# Designing a minibinder against allophanate hydrolase 2 subunit 1

The target is allophanate hydrolase 2 subunit 1 from Mycetocola reblochoni.

Target sequence: MTTHPAEQLVMSGYGDSALLVSRRHPDPARRWALMQAVAASLRAQRVPGVEAVVATFEDLLVEYDPLVCDGDELRRRIALSAPAEEPPLASGRTVRLPMVYGGDNGPDLDDVAAELGITADQLIDRHSSTDWTVAFTGAPAGAPLHTGEPLGATPIRRRSSPRVRIPAGTVALSGTQGTIYTVEAPGGWRLIGRTPVRIIRQGSDDFVSIRPGDTLRFSPLSEAEFAAFTPVDVAELIS

Starting binder: MDLEELMEEFLEQLEELAEDGDEEALDEFFEIAESAELFVAYVKKNFPNISEEKKKRRLRKYFRTEIFLFRLYIEKNR

Predicted complex (target, then binder):
Amino acid sequence: MTTHPAEQLVMSGYGDSALLVSRRHPDPARRWALMQAVAASLRAQRVPGVEAVVATFEDLLVEYDPLVCDGDELRRRIALSAPAEEPPLASGRTVRLPMVYGGDNGPDLDDVAAELGITADQLIDRHSSTDWTVAFTGAPAGAPLHTGEPLGATPIRRRSSPRVRIPAGTVALSGTQGTIYTVEAPGGWRLIGRTPVRIIRQGSDDFVSIRPGDTLRFSPLSEAEFAAFTPVDVAELIS
Amino acid sequence: MDLEELMEEFLEQLEELAEDGDEEALDEFFEIAESAELFVAYVKKNFPNISEEKKKRRLRKYFRTEIFLFRLYIEKNR
């Protein structure tokens, strides 16, 4: 017997023109999955007055125009958007990303391994053996924020002094989360390597091919293989 | 409104949230702000054939996401 997902929704006002939606459930992956399912259903309904539907790691924000959309009615629609059965925890798609670890491309690898109490080779093996689930795509340019099994006993700390210019393709960790820099950007996440794959599609309305629920699998490259890699768009690596 | 004005709107909202936070929140604000400037520059440079309206729509989506994440960060660390 399972509790119906809609019974676990928590909704609160977020200013005068938005609702914050979450799920009362101990498993963060199930909180995430329900927010994604509700978001997808709500977007498909094209509710007049709803201006934005934003799902992240564990929460959903719904912005609306109160002159067009009644907040109490929106709450009812959101509740009805929850599926009767548990939504899937993954999309079924896998993105296999080659990357080089360490060196100039991953300057924090050794420090992260030391903080976790493991060797750099063990960190590489664990990271490349993990199924990383994309939670959402965020800043600056659709960066695929992802989660997976912990790599060690403790969360990975941010740098105290952020770097000013991190190259596109850099793979980074913070806490139990990962990201890939889609463009050159500053950041304080710990840099473990770099993919030669282009994450953003040039010339398309849809900048990002990776979607929430996709699984990322990283494959180690040598420095020589990385240097010789012919760049491809990530869309060609989704299966 | 052009892409620069859209970015300035975002940065004003973000800065307002940062005023309610601690020193780490201020560091996050500056990091997010610089990333936004680089992203706008990237979009201008690398998507010349995409209409200005489509560029704005995509930027609004990303800025809304960042505001939401930042507000959750502030509330969690209160």

All structures and binding outcomes here are computed, and none has been tested at the bench.

## R71Y

The first candidate carries R71Y in binder helix 3, and its predicted binding is essentially that of the starting design. The arginine lies against target Y14 and hydrogen bonds to it. Tyrosine gives up the bond but keeps the contact and also reaches target L20, apparently an even trade. The starting design remains the incumbent.

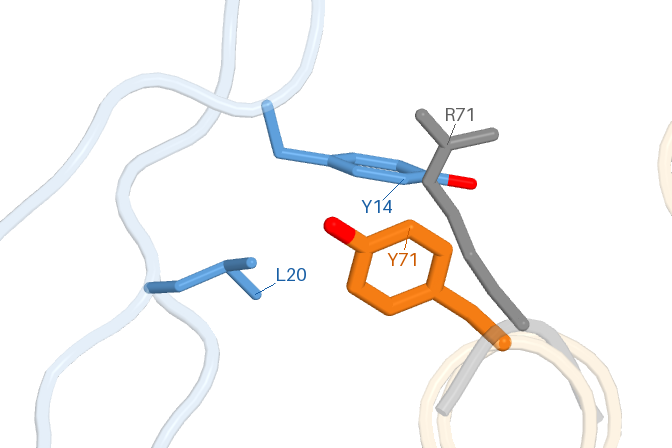
R71Y beside target Y14 and L20, with the old side chain gray, the new one orange and target residues blue. Only one of the repeated predictions is pictured each time, with dashes for its possible hydrogen bonds; the text counts only contacts that most of the models share.

## E66D

With E66D, also in helix 3, the binder is predicted to bind much more tightly. Both acids touch target A139, and aspartate actually loses the glutamate's hydrogen bond to that residue's backbone. The gains come elsewhere: binder R58 bonds to the backbone of target S204, binder L59 meets target F207, and binder K61 forms a salt bridge with target D206. The shorter side chain may let the helix settle closer to this loop. The candidate becomes the incumbent.

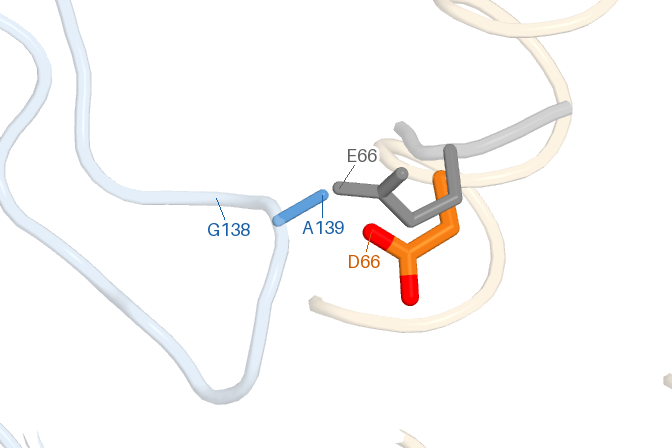
E66D near target G138 and A139.

## L38Y and D66E

This candidate combines L38Y in helix 2 with D66E, and the predicted effect is strongly negative. Tyrosine rests on target A185 and P186, which leucine only grazes, while glutamate touches target A139 as aspartate does. These contacts do not explain the drop. Undoing the previous change could account for it, leaving the tyrosine's own effect unknown. The incumbent keeps L38 and D66.

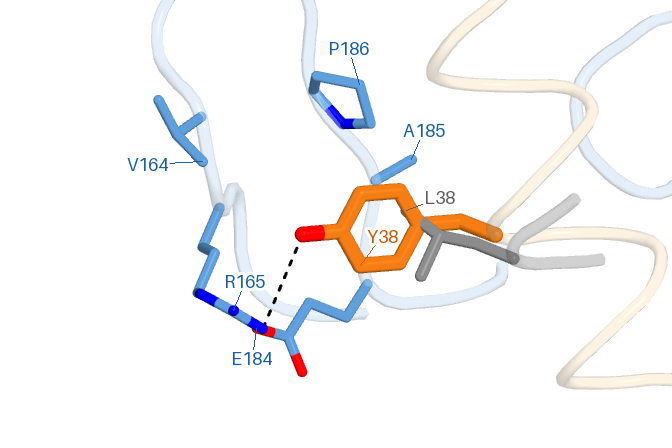
L38Y among target V164, R165, E184, A185 and P186.

## R58F

R58F, in helix 3, leaves predicted binding about where it is. Arginine hydrogen bonds to the backbone of target S204 and D205, whereas phenylalanine lies against the hydrophobic target residues I200, F207 and V208. Meanwhile binder F39, V43 and L59 lose touch with target F207, so the ring may largely replace packing that its neighbors already supply. The change is not kept.

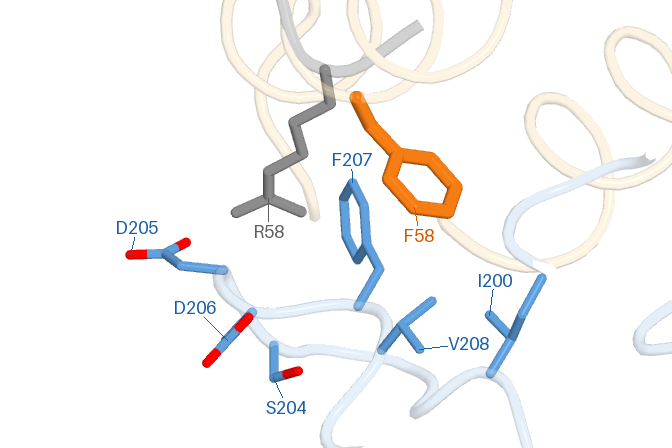
R58F beside target I200 and the stretch from S204 to V208.

## D66L and L72H

Two helix 3 changes, D66L and L72H, give a candidate predicted to bind far more weakly. Leucine at 66 still touches target A139, and histidine at 72, like the leucine before it, only skims the target near D59. Binder R58, however, loses its bond to target S204 and its packing against target D205 and D206. This fits the idea that a short acid at 66 helps seat the helix, although the histidine may share the blame. Both changes are dropped.

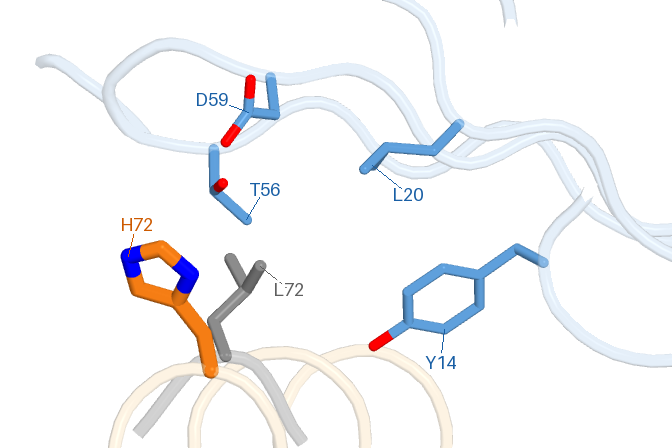
L72H near target Y14, L20, T56 and D59.

## E31I and S35A

For E31I with S35A, both in helix 2, the predicted effect is positive. Isoleucine gives up the glutamate's salt bridge with target R158, keeps contact with target P186 and adds target P162. Alanine sits against target P140, as serine does. Proline rings offer a nonpolar surface, which plausibly suits the new side chains better, though neither change can be credited alone. This candidate is the new incumbent.

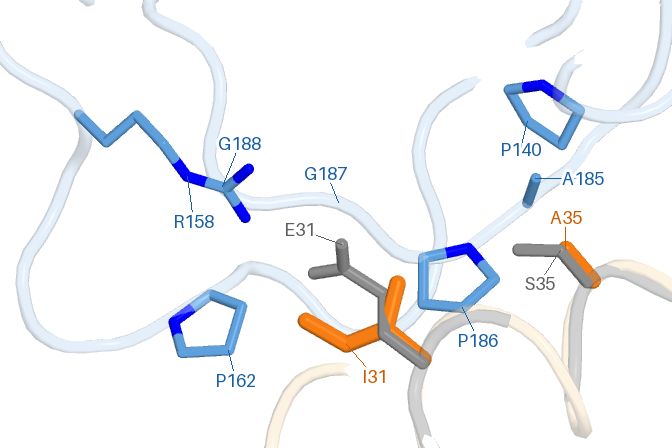
E31I and S35A with target P140, R158, P162 and P186.

## L38I

The next candidate, L38I in helix 2, is predicted to bind more weakly. Leucine brushes target R165 and the stretch from E184 to P186, while isoleucine settles against target V183. The contacts offer no clear reason for the loss, though branching close to the backbone may fit this helical position less well. L38 stays.

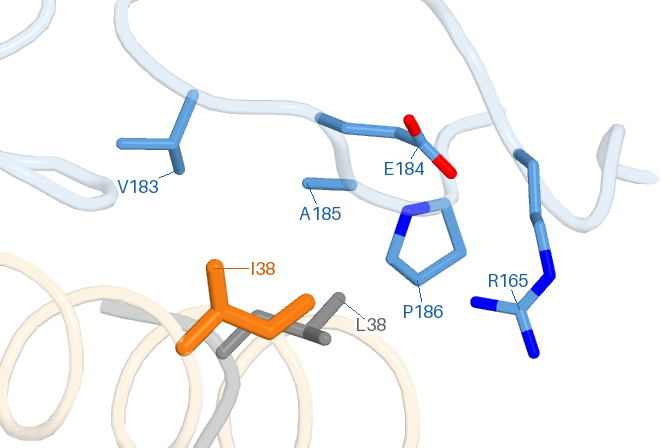
L38I near target R165 and V183 through P186.

## R58N and L72R

Making R58N and L72R together in helix 3 yields a binder predicted to bind more tightly. Asparagine releases the arginine's bonds to target S204 and D205 and instead hydrogen bonds to the backbone of target F207, while still lying against that residue. At 72, arginine turns a glancing contact into a salt bridge with target D59. Either a compact backbone bond or a matched pair of charges could explain the gain. Both changes pass into the incumbent.

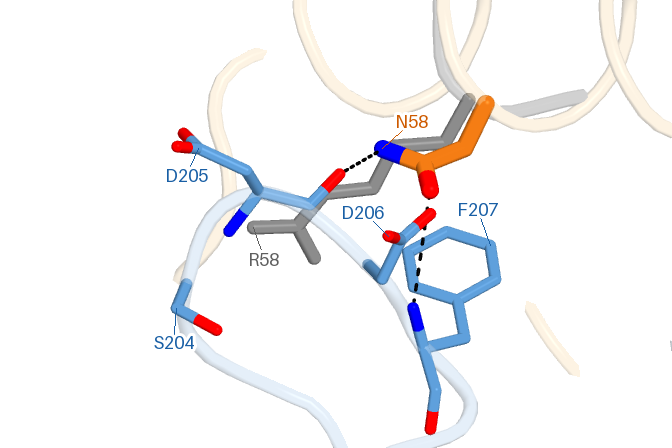
R58N beside target S204, D205, D206 and F207.

## V43Y and F47S

The predicted effect of V43Y in helix 2 with F47S in the following loop is sharply negative. Tyrosine keeps the valine's contact with target F207. Serine, though, has no lasting hold on the target, where phenylalanine covers target I200, R201, Q202 and F207. The bond from binder N58 and the salt bridge from binder K61 also disappear. Removing the ring at 47 is the likelier cause, but the changes are not tested separately. The incumbent stands.

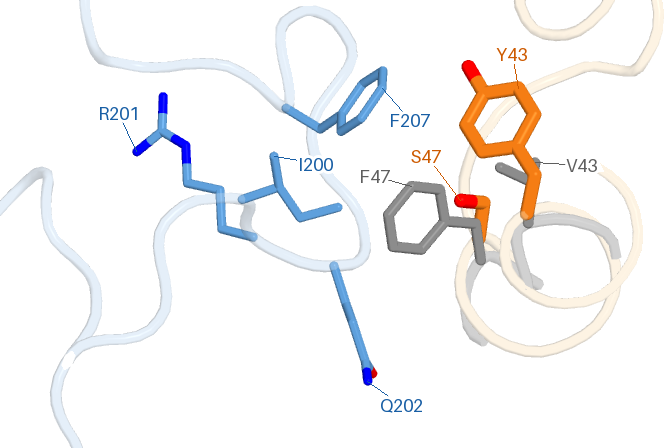
F47S and V43Y with target I200, R201, Q202 and F207.

## Y42I and I50V

Y42I in helix 2 and I50V in the loop produce a candidate predicted to bind much more weakly. Isoleucine at 42 retains target V183 but no longer reaches target I200. Valine at 50 loses target Q202 and F207 and only grazes target G203. Both side chains shrink, which probably leaves this largely hydrophobic patch poorly covered. Neither is adopted.

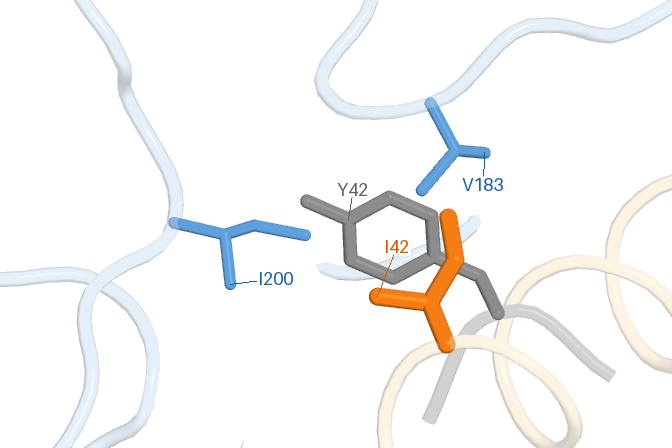
Y42I next to target V183 and I200.

## E28D and F68Y

Predicted binding hardly moves with E28D in helix 2 and F68Y in helix 3. The shorter acid preserves the salt bridge with target R158. Tyrosine occupies much the same site as phenylalanine, among target L20, V54, T56 and L61, losing target Y14 and L60 but hydrogen bonding to target D59. Each change conserves the main chemistry of its position, which may explain the tie. The incumbent is unchanged.

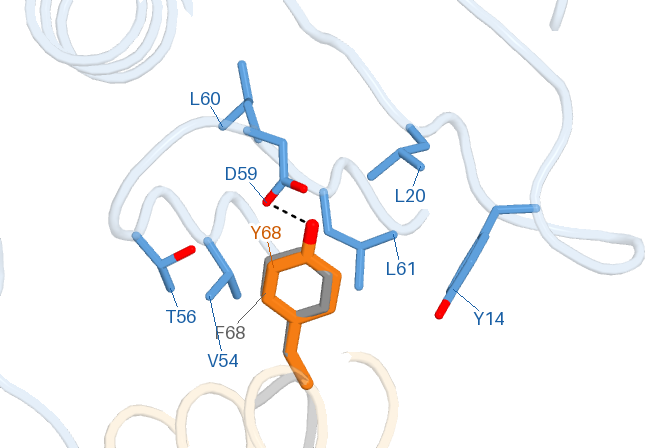
F68Y among target Y14, L20, V54, T56, D59, L60 and L61.

## E34K and A35V

The helix 2 pair E34K and A35V has a roughly neutral predicted effect. Lysine lies on target P186 just as glutamate does, suggesting that this contact depends little on charge. Valine adds target A185 to the alanine's contacts with target P140 and P186, with no net benefit for the pair. E34 and A35 are retained.

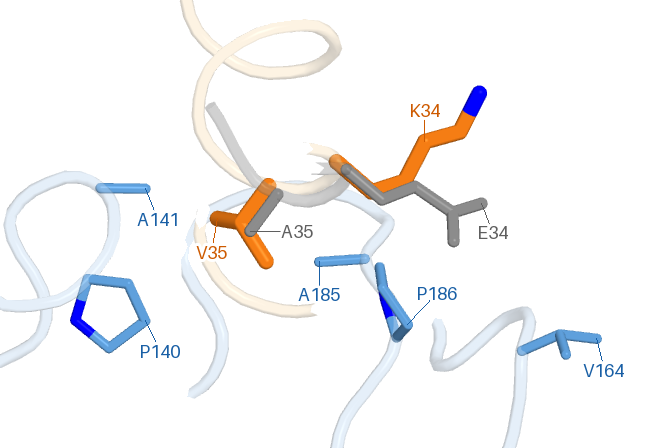
A35V and E34K near target P140, A185 and P186.

## I31M and L69H

With I31M in helix 2 and L69H in helix 3, the candidate is predicted to bind about as tightly as the incumbent. Methionine keeps target P162 and P186 and extends to target G187, consistent with a site that welcomes nonpolar side chains. Histidine stays on target F136 but exchanges target T56 for A139, which binder D66 no longer touches. Neither change carries forward.

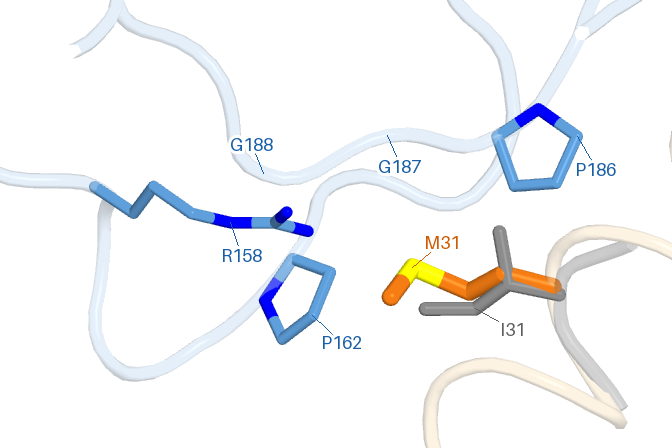
I31M with target R158, P162, P186 and G187.

## K54H and E75K

K54H and E75K, both in helix 3, make little predicted difference. Histidine rests against target S204, where lysine makes only passing contact. Lysine at 75 loses the glutamate's hydrogen bond and packing with target Y14. Either these peripheral contacts matter little or their effects cancel. The incumbent holds.

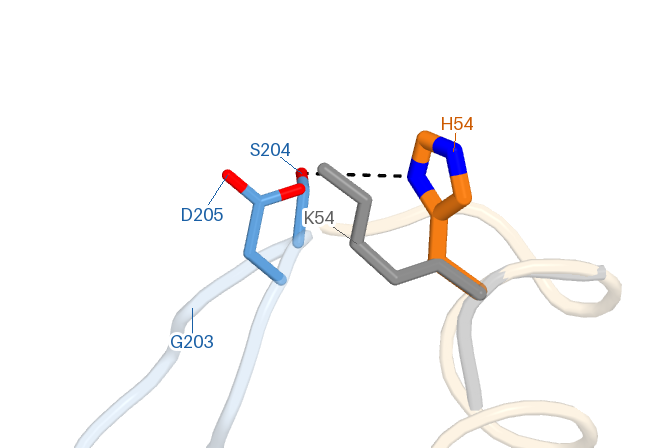
K54H beside target G203, S204 and D205.

## F47I and Y62R

A candidate with F47I in the loop and Y62R in helix 3 is predicted to bind far more weakly. Isoleucine keeps only target F207 from the phenylalanine's broad footprint. Tyrosine at 62 lies against target G142 and F207 and bonds to the F207 backbone. Arginine replaces this with a hydrogen bond to target T137, a salt bridge with target D206 and contact with target V208. The new polar links apparently cannot make up for losing both rings around target F207. The changes are discarded.

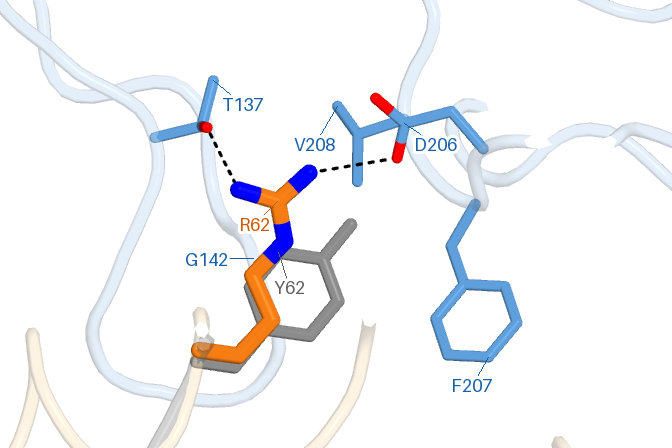
Y62R among target T137, G142, D206, F207 and V208.

## The resulting design

The best design overall is the incumbent established by R58N and L72R, which also carries E31I, S35A and E66D. It is predicted to bind much more tightly than the starting binder, with a confidently modelled interface.

Final binder: MDLEELMEEFLEQLEELAEDGDEEALDEFFIIAEAAELFVAYVKKNFPNISEEKKKRNLRKYFRTDIFLFRRYIEKNR

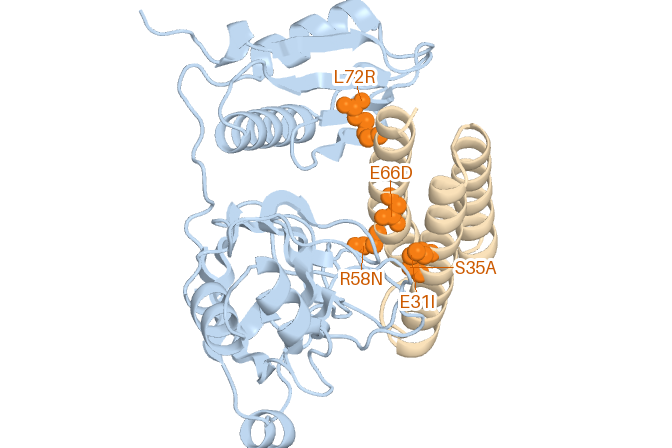
The final complex, with the target pale blue, the binder pale orange and side chains that differ from the start shown as orange spheres.

## What the target wants from a binder

The predictions favor generous hydrophobic coverage of target V183, I200 and F207, supplied by the binder's aromatic F39, Y42, F47 and Y62 together with V43 and I50. Every candidate that shrinks 42, 47 or 50 is predicted to bind much more weakly, although each also carries a second change.

In helix 3, the clearest predicted preference is for aspartate over glutamate at 66, beside target A139. The favored design also has an aromatic ring at 68 against target L20, V54 and L61, and a compact hydrogen bond donor at 58 for the backbone of target F207. Positive charges at binder 61, 64 and 72 meet target D206, E63 and D59, respectively.

In helix 2, the predictions favor nonpolar side chains at 31 and 35 against target P140, P162 and P186, with an acid at 28 facing target R158. Binder positions 34, 54, 69, 71 and 75 appear more forgiving. The predictions argue against isoleucine at 38, against replacing the short acid at 66, and against trading the rings around target F207 for smaller or charged side chains.